Q: What is the target, and where is the site?

A: It is PqqD, a bacterial protein of pyrroloquinoline quinone biosynthesis. The site is an exposed strand with neighbouring loops and helices. All structures and binding changes here are computed, not measured.

Q: The target sequence is: MKCLQRNPDIVWRHEKRREQEILKALEGGEDVSDRGSVILIISGMMHQLNLVGGAVWDLCDGSRTLDQIVDEMARDFDVEREILREDVEEFVNDLVERGWLAHV

The starting binder, a nanobody numbered sequentially rather than by an antibody scheme, is: EVQLVESGGGLVQAGGSLRLSCAASGFLLSDDNNYWYRQAPGKEREWVAAITSDGRIGYADSVKGRFTISRDNSKNTVYLQMNSLKPEDTAVYYCNVKRRQGKFLYELYWGQGTQVTVSS

Folding the sequences together gives this model.
């Protein structure tokens, strides 16, 4: 079982205050699917990860497998684990294909 | 090529009004959610207003009742009408579009910004 690690050459930041504002909006029932606090700068383009994508990205420090990431996230997101796993796996596979994440 | 160009900023007395415009080229504003942000000197960029692709509208609490966002799809332009301006509204105002690239992933486009200065 391989762990997931962010490509260390990617410039990124996680804006914690913005994350708290998004979480408050979500608790109020707002659709926050296009909001996020994690920004990547790759080839001169800004990419934003939404709350789910940002949570995955934050956990990809080389110490966690896909299932461990899903288990941690399932405690914080109100969604069935197997639905979450399918979505996270698809996202991780996309980012690995892009070279933004790696199996380690 | 995707571009966002803001205009309409300037110097105005407290209590006054300004209308900002953000003209887009290279894509349709109506396909994506559109945002206004602002950044005052020494502060973090903060969200001000949003209009979604399907026309839903939201505002930050600090501007509710004073600012109105709208979009004219025929001109591919989003507007921010700012009324009852306060010195605290002084900032560079930025147009932002988030274009979806995946379930959890978006590309961000920003304009260069337009300065709004509200004198007391």
């Amino acid at each position: 079982m391989k762990c997931l690690q962010r490509n260390p050459d990617i410039v990124w930041r996680h804006e914690k205050r913005r994350e708290q504002e998004i979480l408050k909006a979500l608790e109020g029932g707002e659709d926050v699917s296009d909001r996020g606090s994690v920004i990547l700068i790759i080839s001169g383009m800004m990419h934003q990860l939404n709350l789910v994508g940002g949570a995955v990205w934050d956990l990809c420090d080389g110490s966690r497998t896909l299932d461990q990431i899903v288990d941690e996230m399932a405690r914080d997101f109100d969604v069935e684990r197997e639905i979450l796993r399918e979505d996270v796996e698809e996202f991780v596979n996309d980012l690995v294909e892009r070279g933004w994440l790696a199996h380690v | 090529e995707v571009q966002l160009v803001e205009s309409g900023g300037g110097l105005v007395q407290a209590g006054g009004s300004l209308r900002l415009s953000c003209a887009a080229s290279g894509f349709l504003l109506s396909d994506d959610n559109n945002y206004w942000y602002r950044q005052a000197p020494g502060k973090e960029r903060e969200w001000v207003a949003a209009i979604t692709s399907d026309g839903r509208i939201g505002y930050a609490d600090s501007v509710k009742g004073r600012f109105t966002i709208s979009r004219d799809n025929s001109k591919n332009t989003v507007y921010l009408q700012m009324n009852s301006l306060k010195p605290e509204d002084t900032a560079v105002y930025y147009c932002n579009v988030k274009r979806r690239q995946g379930k959890f992933l978006y590309e961000l486009y920003w304009g260069q910004g337009t300065q709004v200065t509200v004198s007391s």

With this as the baseline, would F104→L plus L105→F in CDR3 hurt the binder's grip?

A: No, predicted binding holds steady, so the baseline stays. L104 keeps its backbone hydrogen bond to target N50 but loses target D87. F105 reaches beyond target L49 and W100 to F91, L95 and R98. The pose shifts and two hydrogen bonds to target D34 disappear, so gains and losses may cancel.

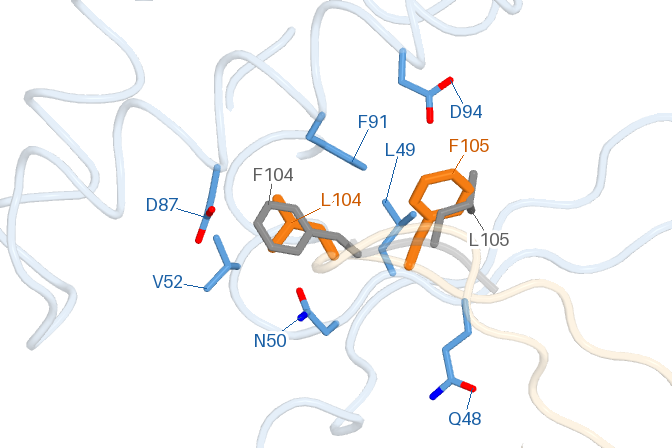
F104→L and L105→F near target L49, N50 and F91, with old side chains gray, new ones orange and target residues blue. Each close-up shows one of several predicted models, with close polar atoms joined by dashes; the text goes by what most predictions agree on, which may be fewer bonds.

Q: A colleague thinks L108→M in CDR3 binds more poorly. Is that true?

A: No, predicted binding is comparable, and L108 stays. Methionine stops packing against target M46 but keeps the backbone bond to it and still touches target Q48, which apparently suffices.

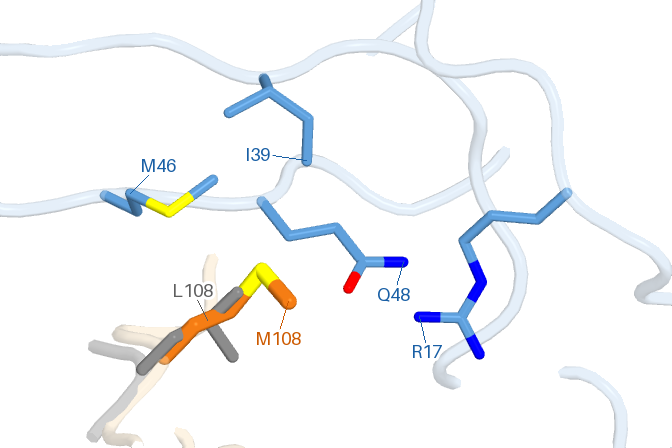
L108→M near target M46 and Q48.

Q: Do Y35→A in CDR1, L105→R and L108→G together weaken or strengthen binding?

A: They weaken predicted binding greatly and are dropped. No reliable pose emerges. The design removes a hydrogen-bond donor to target D34, puts charge where leucine meets target L49 and W100, and strips the side chain lying on target M46. Any of these could be responsible.

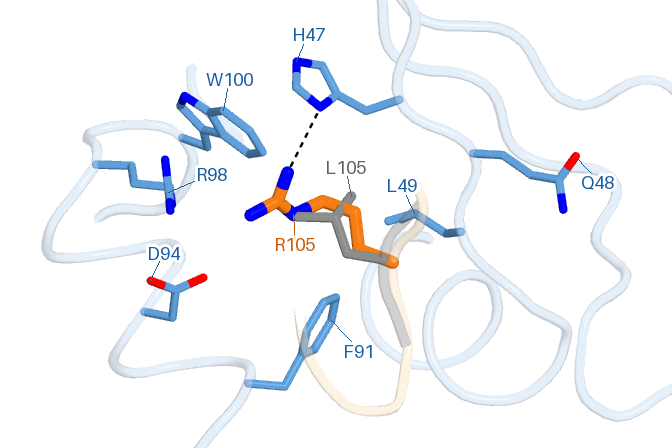
L105→R near target L49, R98 and W100.

Q: What happens with F104→I?

A: Binding probably deteriorates, so F104 stays. Phenylalanine lies against target N50, V52, G53, D87 and F91, while isoleucine yields no trustworthy pose. Since leucine is tolerated alongside F105, branching next to the backbone may be the trouble.

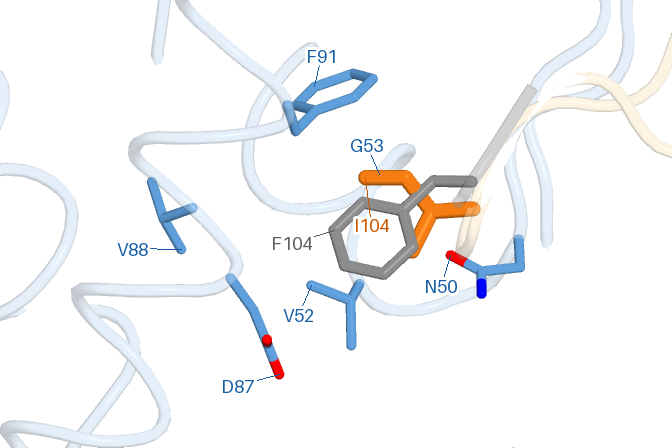
F104→I near target V52, G53 and F91.

Q: Does N96→Q, at the base of CDR3, lose affinity?

A: No, it gains predicted affinity and becomes the baseline. Neither amide touches the target consistently, so the contacts don't explain the gain.

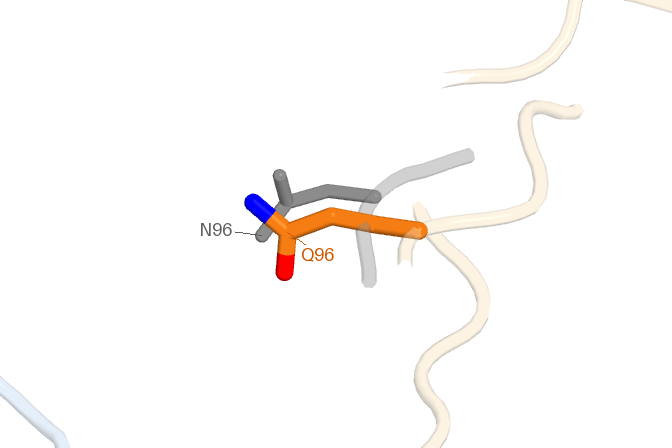
N96→Q, with no target residue close enough to draw.

Q: Would L105→P hurt the grip?

A: Yes, predicted binding is far weaker, and leucine stays. Its packing on target L49 and W100 gives way to no dependable pose. Proline plausibly distorts a stretch where binder residues 104, 106 and 108 pair with the target's backbone.

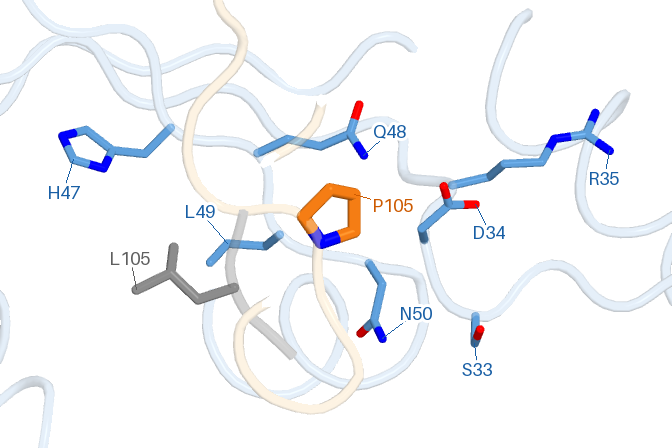
L105→P laid onto the earlier design's pose, near target H47, Q48 and L49.

Q: Is my colleague right that Y106→M in CDR3 binds more poorly?

A: No, modelled binding is similar, and the baseline stands. Methionine loses tyrosine's hydrogen bond to target S33, but keeps the backbone bond to Q48 and packs on D34, R35, Q48 and N50. Binder R100 now bonds to target S33, perhaps compensating.

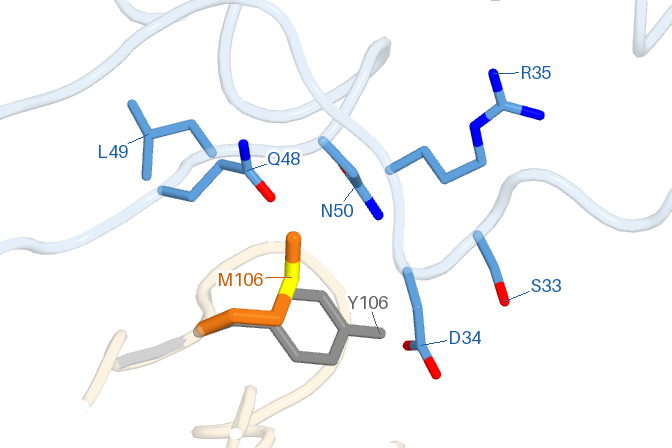
Y106→M near target S33, D34 and Q48.

Q: Do K98→N and E107→Q, both in CDR3, weaken or strengthen binding?

A: They greatly strengthen predicted binding, making a new baseline. Lysine bonds to the backbone of target D34, whereas asparagine bonds to its side chain. Binder N33 and Y35 now pack on that aspartate too. Q107 touches target M45 and H47 just as glutamate does. The shorter residue at 98 may let the loops close around target D34, though neither substitution is isolated.

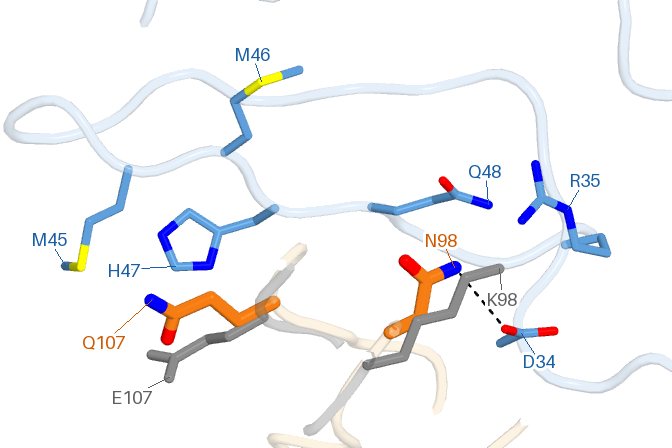
K98→N and E107→Q near target D34, M45 and H47.

Q: What happens with L29→F in CDR1 and Q101→W in CDR3?

A: Binding probably stays level, and neither is kept here. Position 29 makes no lasting contact either way. W101 keeps the backbone bond to target R98 and adds packing on H47, R98 and W100, without evident benefit.

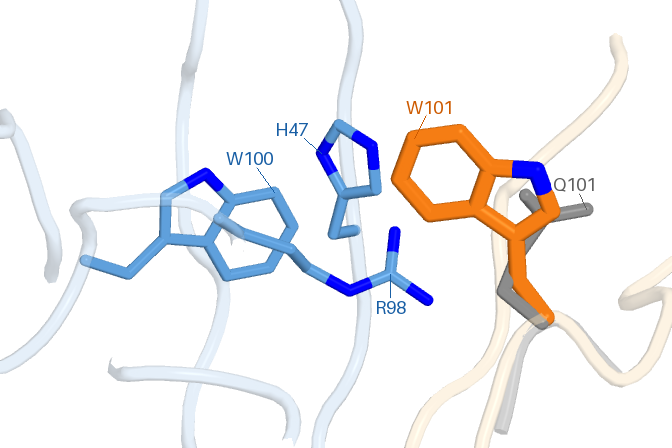
Q101→W near target H47, R98 and W100.

Q: Does N98→Q lose affinity?

A: Yes, predicted affinity falls sharply, so N98 stays. Glutamine bonds to target Q48 instead of D34, and binder Y35 stops packing on target D34 and R35. One extra methylene seems enough to unsettle this cluster.

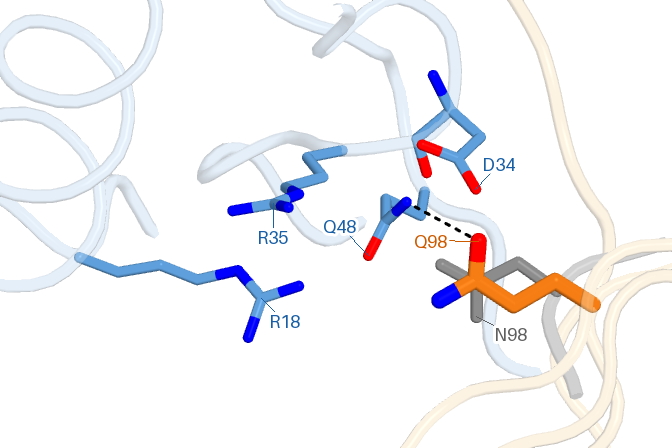
N98→Q near target D34, R35 and Q48.

Q: Would Q101→W alone hurt the grip?

A: No, binding should hold steady, and Q101 stays. Tryptophan keeps the backbone bond to target R98, this time without packing of its own. The side chain seems to matter little.

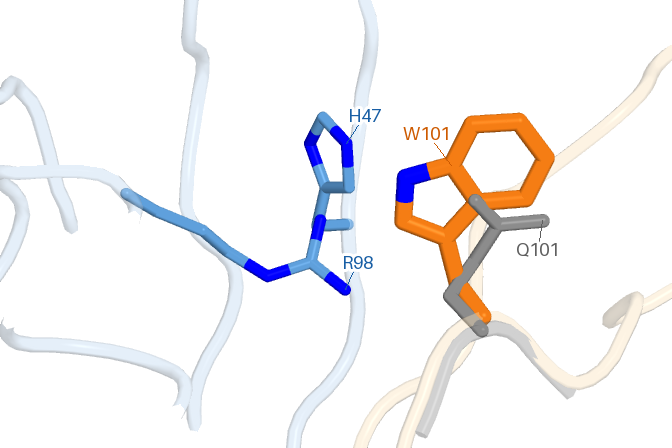
Q101→W near target H47 and R98.

Q: My colleague expects poorer binding from L29→F and D32→N in CDR1 with G55→D in CDR2. Is that so?

A: No, it is predicted to bind more strongly and becomes the baseline. None of these positions contacts the target steadily before or after, and binder N98 even loses its bond to the side chain of target D34. The contacts offer no explanation, and no single substitution can be credited.

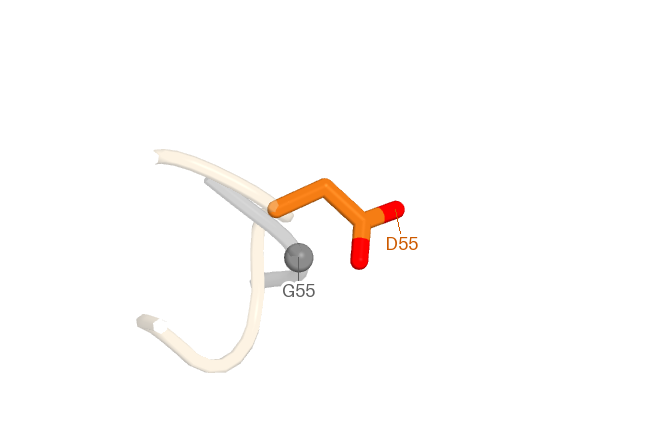
G55→D, with no target residue near enough to show.

Q: Do the binder's D31→I in CDR1 and N98→K weaken or strengthen binding?

A: They weaken it greatly in the prediction and are discarded. Position 31 makes no steady contact. Lysine keeps asparagine's bonds to target Q48 and the backbone of D34, but it no longer packs on D34, nor do binder N33 and Y35. This fits longer residues at 98 disturbing the cluster, though I31 may contribute.

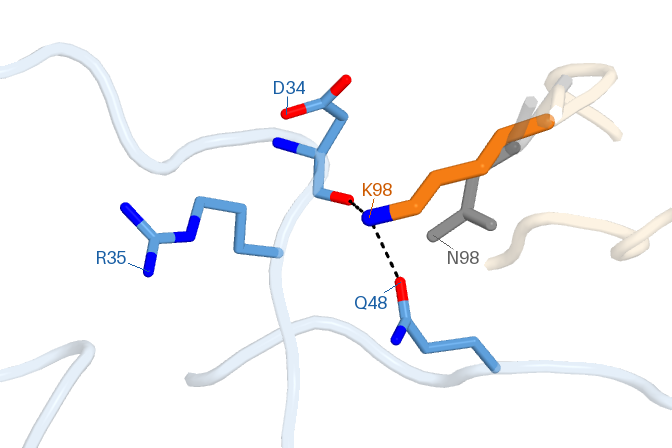
N98→K near target D34, R35 and Q48.

Q: What happens with T52→L in CDR2 and L108→F?

A: Binding probably deteriorates badly, so the baseline stays. L52 loses threonine's contact with target L26. F108 reaches target I39 but gives up H47 and the backbone bond to M46. Framework contacts with target R18 and I22 also vanish. Either larger side chain could be displacing the binder.

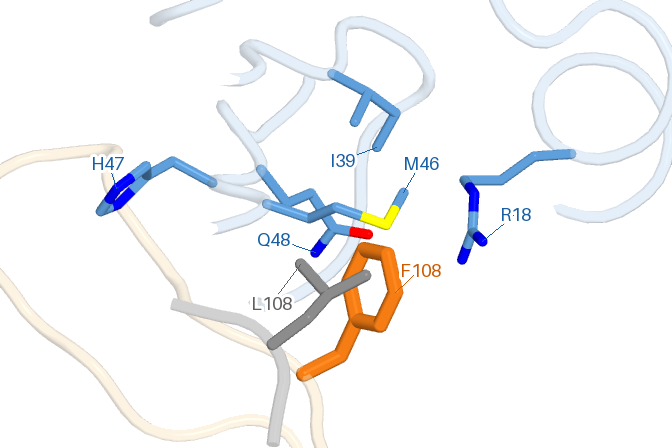
L108→F near target I39, M46 and Q48.

Q: Does the design with R56→F and G58→F in CDR2 lose affinity?

A: Yes, the predicted loss is large, and both are rejected. F56 cannot make arginine's hydrogen bond to the backbone of target E30. G58 just grazes target A25 and L26, while F58 rests on E30 instead. Framework contacts with target R18 and E21 go, suggesting little room for these rings.

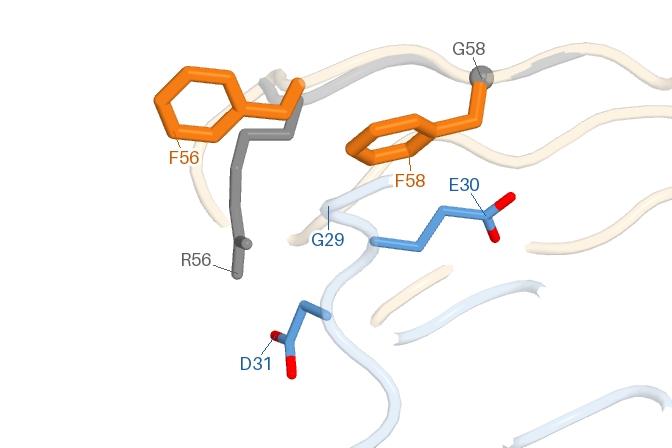
R56→F and G58→F near target E30 and D31, with the old binder laid onto the new pose.

Q: Would F104→R with L108→M hurt the grip?

A: Yes, predicted binding weakens greatly, and neither is adopted. R104 keeps most contacts and forms a salt bridge with target D87, but binder K103 leaves target F91. M108 retains leucine's contacts and adds target I39. Since L108→M is neutral on an earlier baseline, the likelier cause is charge placed against nonpolar target V52 and F91.

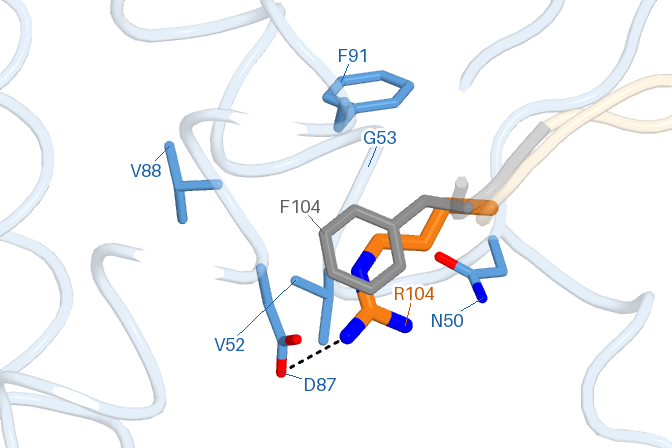
F104→R near target V52, D87 and F91.

Q: Does Y35→W with G58→S and CDR3's K103→M bind more poorly, as my colleague thinks?

A: Yes, far more poorly by prediction, so the baseline holds. W35 still packs on target D34 and R35 but loses the hydrogen bond. M103 keeps lysine's packing but cannot form its salt bridges with target D87 and E90. S58 leaves target A25 and L26, and framework contacts with target R18 and E21 disappear. The blame cannot be apportioned.

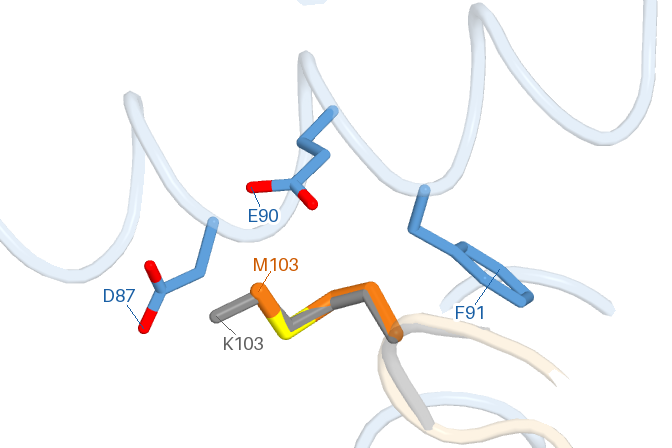
K103→M near target D87, E90 and F91.

Q: Which design is best overall?

A: The one carrying L29→F, D32→N, G55→D, N96→Q, K98→N and E107→Q, predicted to bind far better than the start, with a confidently modelled interface. Its sequence is: EVQLVESGGGLVQAGGSLRLSCAASGFLFSDNNNYWYRQAPGKEREWVAAITSDDRIGYADSVKGRFTISRDNSKNTVYLQMNSLKPEDTAVYYCQVNRRQGKFLYQLYWGQGTQVTVSS

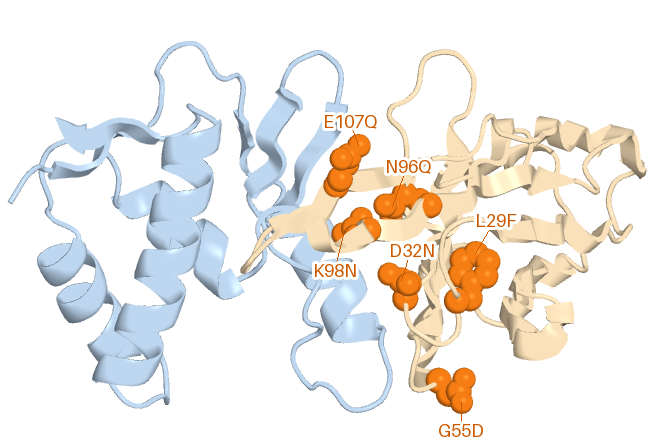
The final complex, target pale blue and binder pale orange, with side chains that differ from the start as orange spheres.

Q: What does this target want from a binder?

A: The predictions favor a CDR3 whose residues 104, 106 and 108 pair with the backbone of target N50, Q48 and M46. They favor nonpolar side chains along it: phenylalanine at 104 against target V52 and F91, leucine at 105 against L49 and W100, and leucine or methionine at 108.

Around target D34, they favor a short asparagine at binder 98, supported by N33 and Y35. The best design also keeps K103 beside target D87 and E90, and CDR2 and framework contacts along target R18 to E30. Glutamine is preferred at binder 96, despite making no steady contact.

They disfavor proline at 105, isoleucine and probably arginine at 104, and longer residues at 98. Designs adding bulk at 52 or 58 also fare poorly, though only alongside other substitutions.